# Mutating a minibinder against gluconate 5-dehydrogenase

The binder covers a largely hydrophobic surface of gluconate 5-dehydrogenase from Actinomycetes, spanning an exposed strand edge, the flanking helices and the N-terminal loop.

Target sequence: MKLFDLTGRRALVTGSSRGIGAALATGLARAGARVVLNGRDGAALERARRDLAERTGATVDAVAFDVTDAAAVHDGVERLGPVDILVNNTGVQHREPMLDVGVDTFRRVLDTNVTSAFLVGRAVAAGMVARGHGKIINVCSVQTWLARPGIAAYTASKGALAMLTRAMCAEWAPHGVTANGLARGTW

Starting binder, 66 residues: MKLTEEDVKEVAKEYGVDAYKFIRGFDSLEDFVKKLNDKKKSLIIEVKDEKEAIAIVIFLLLFTPR

Modelled complex:
Amino acid sequence: MKLFDLTGRRALVTGSSRGIGAALATGLARAGARVVLNGRDGAALERARRDLAERTGATVDAVAFDVTDAAAVHDGVERLGPVDILVNNTGVQHREPMLDVGVDTFRRVLDTNVTSAFLVGRAVAAGMVARGHGKIINVCSVQTWLARPGIAAYTASKGALAMLTRAMCAEWAPHGVTANGLARGTW
Amino acid sequence: MKLTEEDVKEVAKEYGVDAYKFIRGFDSLEDFVKKLNDKKKSLIIEVKDEKEAIAIVIFLLLFTPR
């Protein structure tokens, strides 16, 4: 039995129609996982689902919902059923001098990068905790511990996401559910 | 089940990454493996490209009941 064989596991990757989300979904599918893609754009998501299934021969599903919409998250996760692996990848960057950043923009960045992981995380983790196993991976940033001019909202959001990851671990590790993160750079 | 240094090298080889490059935030490969095996703490691991990101995700998923 291969150490990295994920056959029989279902993985949800948020924001996975392109970019690193699509790459992570591909890696999980090639390791044998049943992968569920997510995004808001149904057409782009369906193209991503089809392309991934064709490239890998794996079972690939898709669920369209906005990760910042609490009701949509609840309904979408409920329809999916059990999820063994959650990758919270949805996020946005915003470049603007801090003195020019509006409060609504600041809130929107935190909502997309932090609240979304909370909403999807707790919706999925309820089942993981009940079953006694699960894996959560949050896509953080080197901005979790570094700062640069012009990206204050993004930096704050990724610092918050890093601490949310630790909070998930603190509450859910006793129930067999791990929470970890990746810190990506400018790629 | 506990991960070993050989397990890390095997996964790194499978994904075409150098096992010693992505432990840049750890004292050694041994330290990295020790921290991966501690399920009571979260890790946030720097990744430099998509290959490293995939490999690290696989490392973080090991020991999931099958």
């Amino acid at each position: 039995m291969k150490l990295f064989d994920l056959t029989g596991r279902r993985a949800l990757v948020t924001g996975s129609s392109r970019g690193i989300g699509a790459a992570l979904a591909t890696g999980l599918a090639r390791a044998g996982a049943r992968v569920v893609l997510n995004g808001r754009d149904g057409a782009a998501l369906e193209r991503a689902r089809r392309d991934l299934a064709e490239r890998t021969g794996a079972t690939v599903d898709a669920v369209a919902f906005d990760v910042t919409d609490a009701a949509a998250v609840h309904d979408g996760v409920e329809r999916l059923g059990p999820v063994d692996i959650l990758v919270n990848n949805t996020g946005v960057q915003h470049r603007e001098p801090m003195l020019d950043v509006g409060v609504d923009t600041f809130r929107r960045v935190l909502d997309t990068n932090v609240t979304s992981a909370f909403l999807v995380g707790r919706a999925v983790a309820a089942g993981m905790v009940a079953r006694g196993h699960g894996k959560i991976i949050n896509v953080c940033s080197v901005q979790t511990w570094l700062a640069r001019p012009g990206i204050a909202a993004y930096t704050a959001s990724k610092g918050a996401l890093a601490m949310l990851t630790r909070a998930m671990c603190a509450e859910w590790a006793p129930h067999g559910v791990t929470a970890n993160g990746l810190a990506r750079g400018t790629w | 089940m506990k991960l070993t240094e050989e397990d890390v090298k095997e996964v790194a080889k499978e994904y075409g990454v150098d096992a010693y490059k992505f432990i840049r935030g750890f004292d050694s490969l041994e330290d990295f493996v020790k921290k991966l095996n501690d399920k009571k703490k979260s890790l946030i691991i720097e990744v430099k490209d998509e290959k490293e990101a995939i490999a690290i995700v696989i490392f973080l998923l090991l020991f999931t009941p099958r």

Binder residues 43–45 pair with the target strand around Gly181, while the binder's fourth helix lies against target Ala23, Leu24, Ile137 and Leu182. All structures and changes in binding are computed, not measured. Each candidate is built on the best design so far, called the parent.

## 1. L61I

Relative to the parent, L61I seems to leave predicted complex formation about the same. Like leucine, isoleucine at this loop position packs against target Ile85, Lys135 and Ile137. It adds contact with target Leu6 and a backbone hydrogen bond to Lys135, without evident benefit. Leu61 stays.

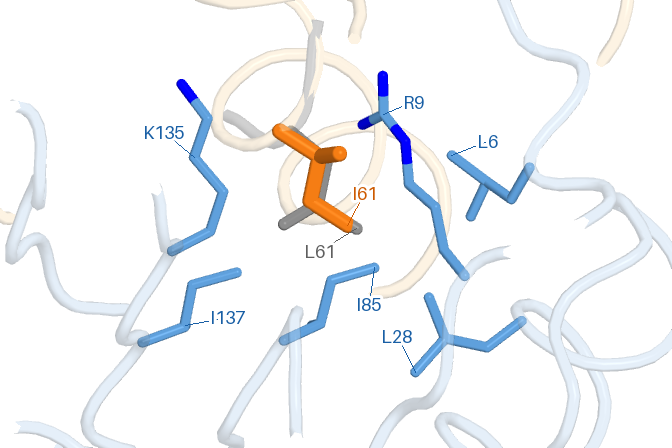
L61I near target Ile85, Lys135 and Ile137, with the old side chain gray, the new one orange and target residues blue. Only one of the repeated predictions is pictured each time, with dashes for its possible hydrogen bonds; the text goes by what most predictions agree on, which may be fewer bonds.

## 2. D38N and V57S

With D38N and V57S, the binder is predicted to outperform the parent. Loop residue 38 has no lasting target contact in either form. In the fourth helix, Val57 packs against target Leu24, Ile137 and Leu182, which serine only grazes. The contacts do not explain the gain, and neither mutation is isolated. Both carry forward.

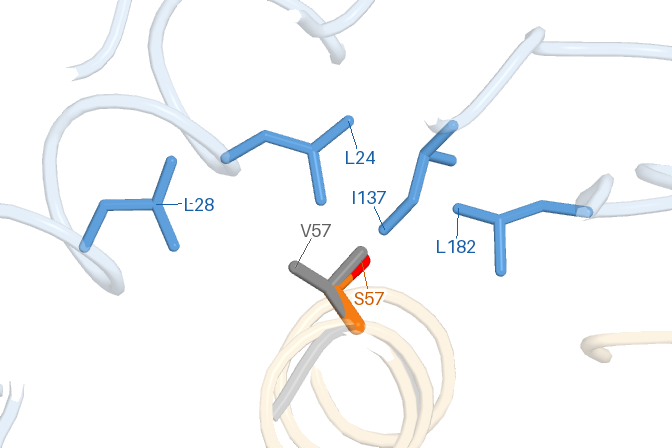
V57S beside target Leu24, Ile137 and Leu182.

## 3. D7K and I54A

The D7K/I54A variant is expected to bind worse. Residue 7, in the first helix, only brushes the target's N-terminal loop before and after. Ile54 covers target Ala23, Leu24 and Gly27, whereas alanine scarcely reaches Leu24. Uncovering that helix face is a plausible cost, though the charge reversal may contribute. Both are dropped.

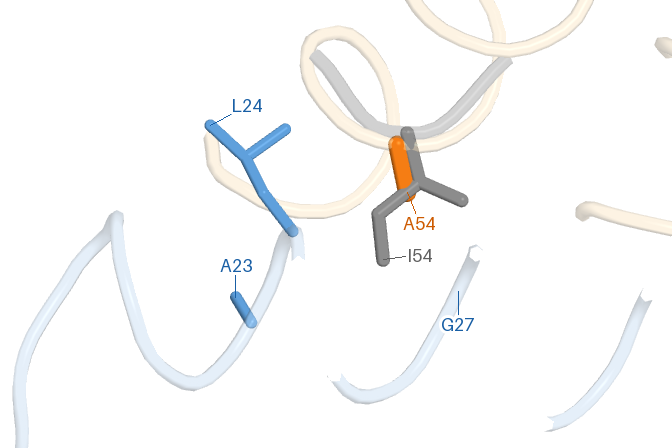
I54A opposite target Ala23, Leu24 and Gly27.

## 4. L60F

Relative to the parent, L60F seems to favor complex formation in the model. Phenylalanine keeps this helix position's contacts with target Ile137 and Asn180 and extends to Leu182. The larger ring probably covers the hydrophobic face of the target strands more fully. This candidate becomes the parent.

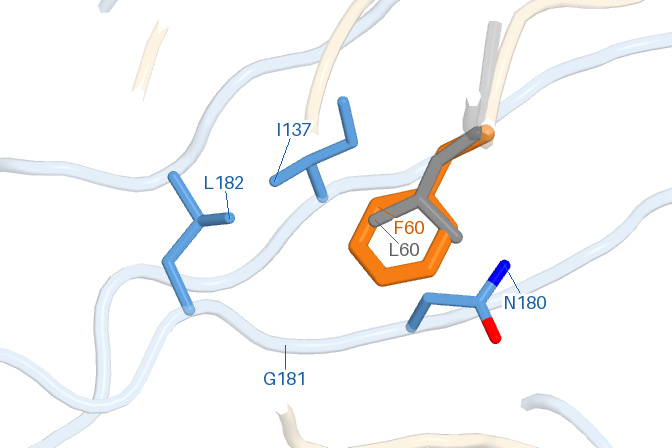
L60F among target Ile137, Asn180 and Leu182.

## 5. S42K and F63Y

With S42K and F63Y, predicted binding falls far below the parent's. Loop residue Ser42 rests on target Cys169. Lysine also reaches Thr165 and Arg166, bringing positive charges together. Binder Phe63 packs against target Leu6, Arg9, Asp84, Ile85 and Lys135, while tyrosine keeps only a glancing touch on Lys135. Repulsion, lost packing or both could be responsible, and neither mutation is kept.

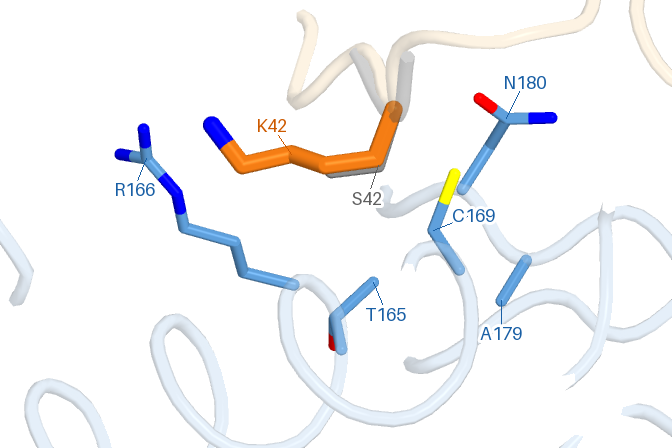
S42K near target Thr165, Arg166 and Cys169.

## 6. L43I and A53I

The L43I/A53I variant is predicted to bind much worse. Strand residue 43 retains its backbone hydrogen bonds to target Asn180 and Gly181. In the helix, Ile53 packs against target Leu24, Leu182 and Trp187, which alanine only skims. Meanwhile, binder Leu62 loses its backbone hydrogen bond to target Lys135. The added bulk may displace the helix, but L43I could also matter. The parent stands.

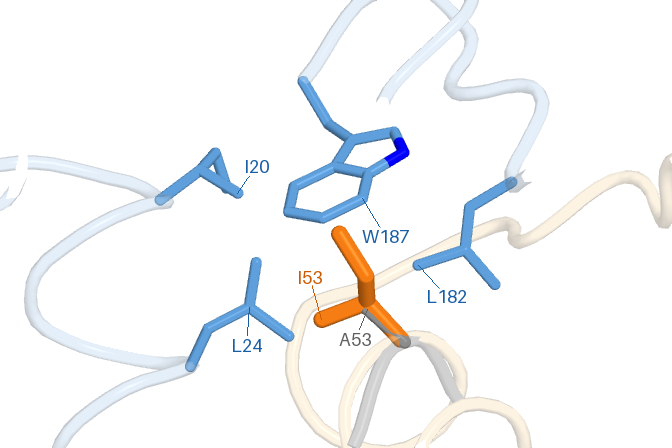
A53I facing target Leu24, Leu182 and Trp187.

## 7. D49N

Relative to the parent, D49N seems to disfavor modelled complex formation. Both side chains make only slight contact with target Trp187, so local packing offers no explanation. Contacts shift elsewhere, including loss of the bond between binder Leu62 and target Lys135. Aspartate may help organize the loop leading into the fourth helix, and it stays.

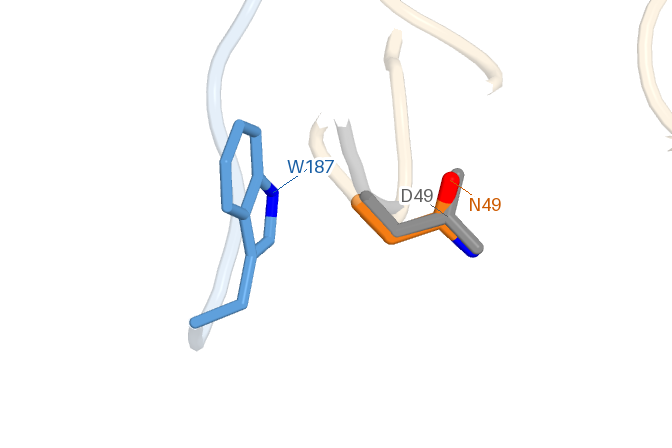
D49N next to target Trp187.

## 8. L3Y and I45F

With L3Y and I45F, the binder is predicted to underperform the parent by a wide margin. Near the binder's N terminus, Leu3 packs on target Phe4, while tyrosine finds no stable contact. Strand residue 45 keeps its backbone pairing with target Gly181 and Ala183, but binder Phe60 loses target Leu182. Either aromatic ring might fit poorly, and both are discarded.

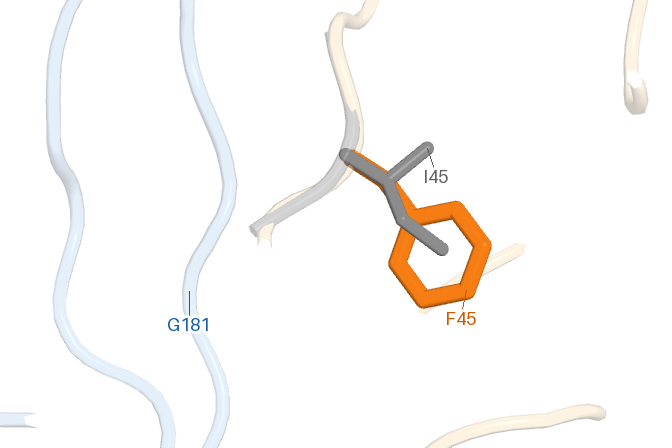
I45F beside target Gly181.

## 9. I54Q and F59L

The I54Q/F59L variant is expected to bind about as well as the parent. Gln54 preserves isoleucine's packing on target Ala23 and Gly27 and adds a hydrogen bond to the Ala23 backbone. Further along the helix, residue 59 loses its faint contact with target Phe4. A long polar side chain may be tolerated at 54, although the two effects could cancel. Neither is adopted.

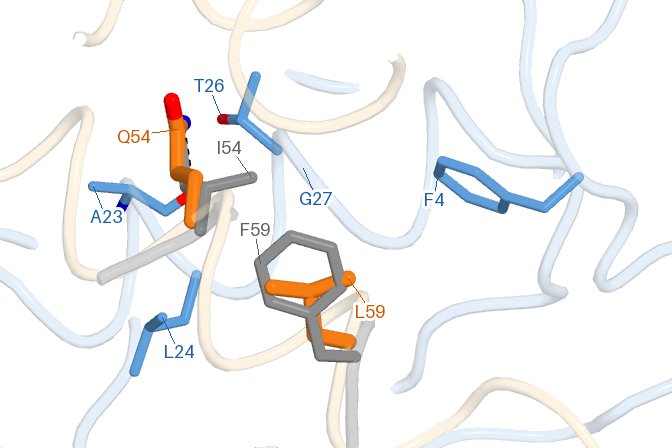
I54Q and F59L with target Phe4, Ala23 and Gly27.

## 10. K48Q and I56P

Relative to the parent, K48Q with I56P seems to strongly disfavor predicted complex formation. Loop residue 48 remains at the fringe of target Trp187. Ile56 packs on target Leu182, and proline loses that contact. Lacking a backbone amide hydrogen, proline may also distort the helix, consistent with binder Ile54 leaving target Gly27. The pair is dropped.

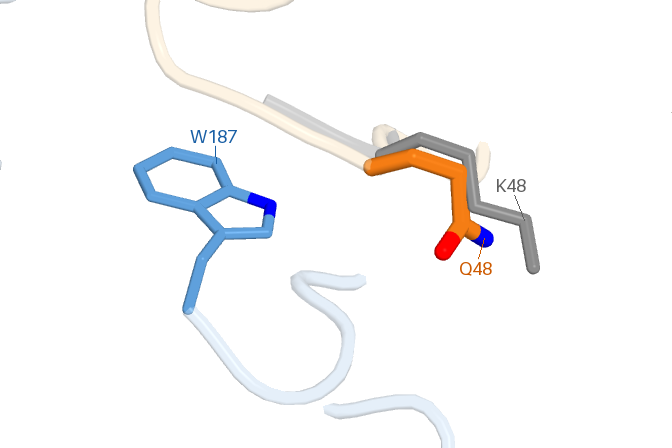
K48Q near target Trp187.

## 11. F59L and L62T

With F59L and L62T, the modelled binder outperforms the parent. Leu59 now packs on target Phe4, which phenylalanine only brushes. In the following loop, Thr62 gives up leucine's contacts with target Leu3 and Phe4 but keeps the backbone hydrogen bond to Lys135. Since Leu59 makes no steady contact in candidate 9, the smaller Thr62 may be making room for it. Both carry forward.

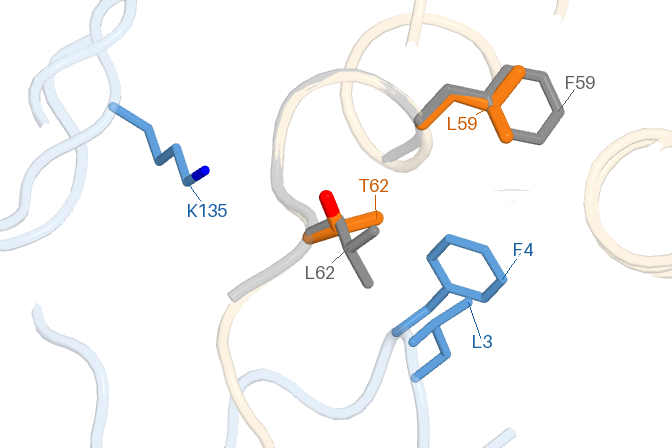
L62T and F59L around target Leu3, Phe4 and Lys135.

## 12. I44Y and I58V

The I44Y/I58V variant is predicted to bind far worse. From the binder strand, Ile44 packs against target Cys140, Trp145, Ala162 and Gly181. Tyrosine loses Trp145, reaches Thr165 and Arg166, and hydrogen-bonds to the Ala162 backbone. Helix residue 58 still meets target Phe4. Tyrosine may be too long for its pocket, though the shorter valine could share the cost. The parent is retained.

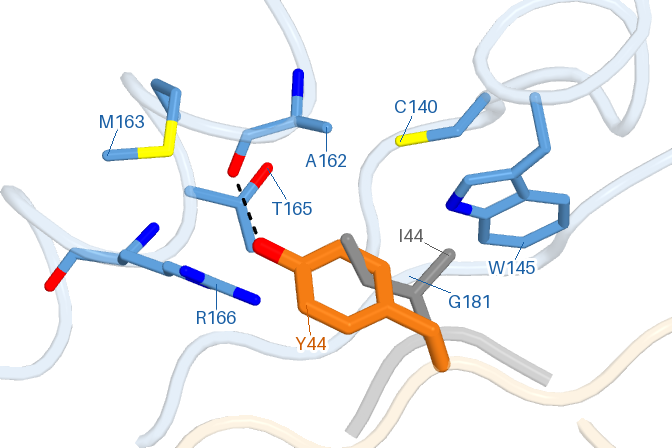
I44Y among target Cys140, Trp145, Ala162 and Arg166.

## 13. K39R

Relative to the parent, K39R seems to leave computed complex formation essentially unchanged. Both loop side chains pack on target Thr178 and hold a positive charge near target Lys135, so any repulsion presumably persists. Lys39 stays.

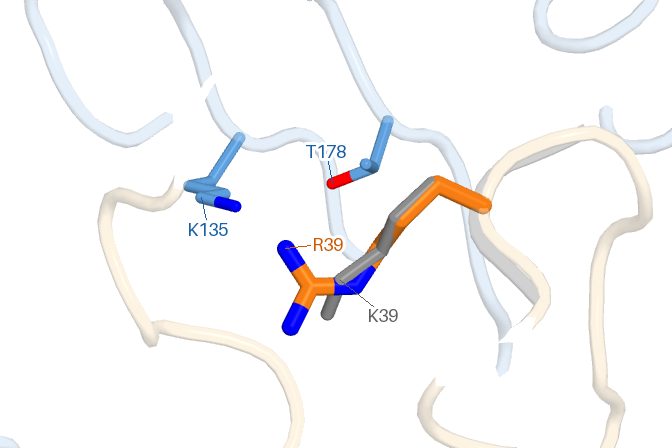
K39R beside target Lys135 and Thr178.

## 14. D49Y and F60K

With D49Y and F60K, the binder is predicted to trail the parent badly. Tyr49 loses aspartate's slight contact with target Trp187. Lys60 abandons target Ile137, Asn180 and Leu182 for Phe4, and binder Ile54 loses target Leu24 and Gly27. A charged side chain probably suits this hydrophobic patch poorly, but candidate 7 suggests that removing Asp49 also costs something. Neither is kept.

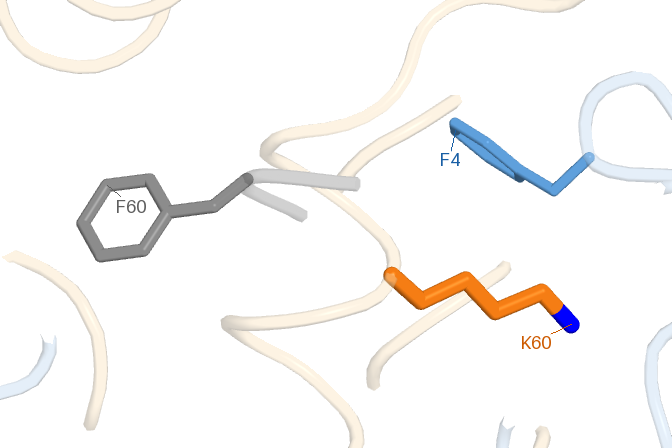
F60K with target Phe4, showing the old binder laid onto the new pose.

## 15. L3E and I45A

The L3E/I45A variant is expected to bind much worse. Glutamate loses binder Leu3's hydrophobic contacts with target Leu3 and Phe4. Ala45 maintains backbone pairing with target Gly181 and Ala183, though alanine generally supports a strand less well than isoleucine. As in candidate 8, the two positions change together, so their effects cannot be separated. Both are dropped.

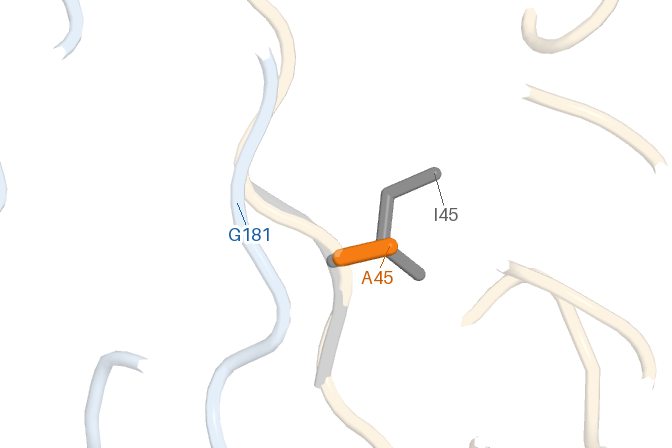
I45A beside target Gly181.

## What the predictions favor

Candidate 11 is the best overall, carrying D38N, V57S, F59L, L60F and L62T. It is predicted to bind far better than the starting design, with a confidently modelled interface.

Final binder: MKLTEEDVKEVAKEYGVDAYKFIRGFDSLEDFVKKLNNKKKSLIIEVKDEKEAIAISILFLTFTPR

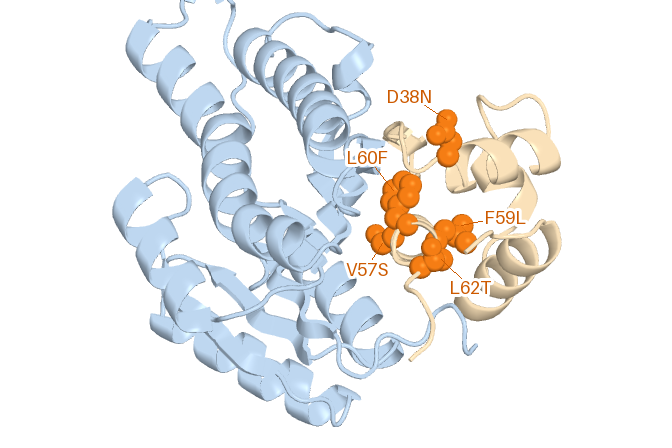
The final complex, with the target pale blue, the binder pale orange and side chains that differ from the start as orange spheres.

The predictions favor a binder whose residues 43–47 form backbone hydrogen bonds along target Asn180–Ala183, with Ile44 against target Cys140 and Trp145. The clearest side-chain preference is phenylalanine at binder position 60, covering target Ile137 and Leu182.

Other preferences rest on paired mutations. Position 54 appears to need enough length to reach target Ala23 and Gly27, while 53 and 57 can stay small. Binder Leu3, Ile58 and Leu59 supply aliphatic contacts to target Phe4. Leu61, Thr62 and Phe63 hold the region around target Lys135 through packing and a backbone hydrogen bond.

The predictions argue against neutralizing binder Asp49 and, less directly, against lysine at 42 or 60, proline at 56, tyrosine at 44 or 63, and replacing Leu3 and Ile45 together.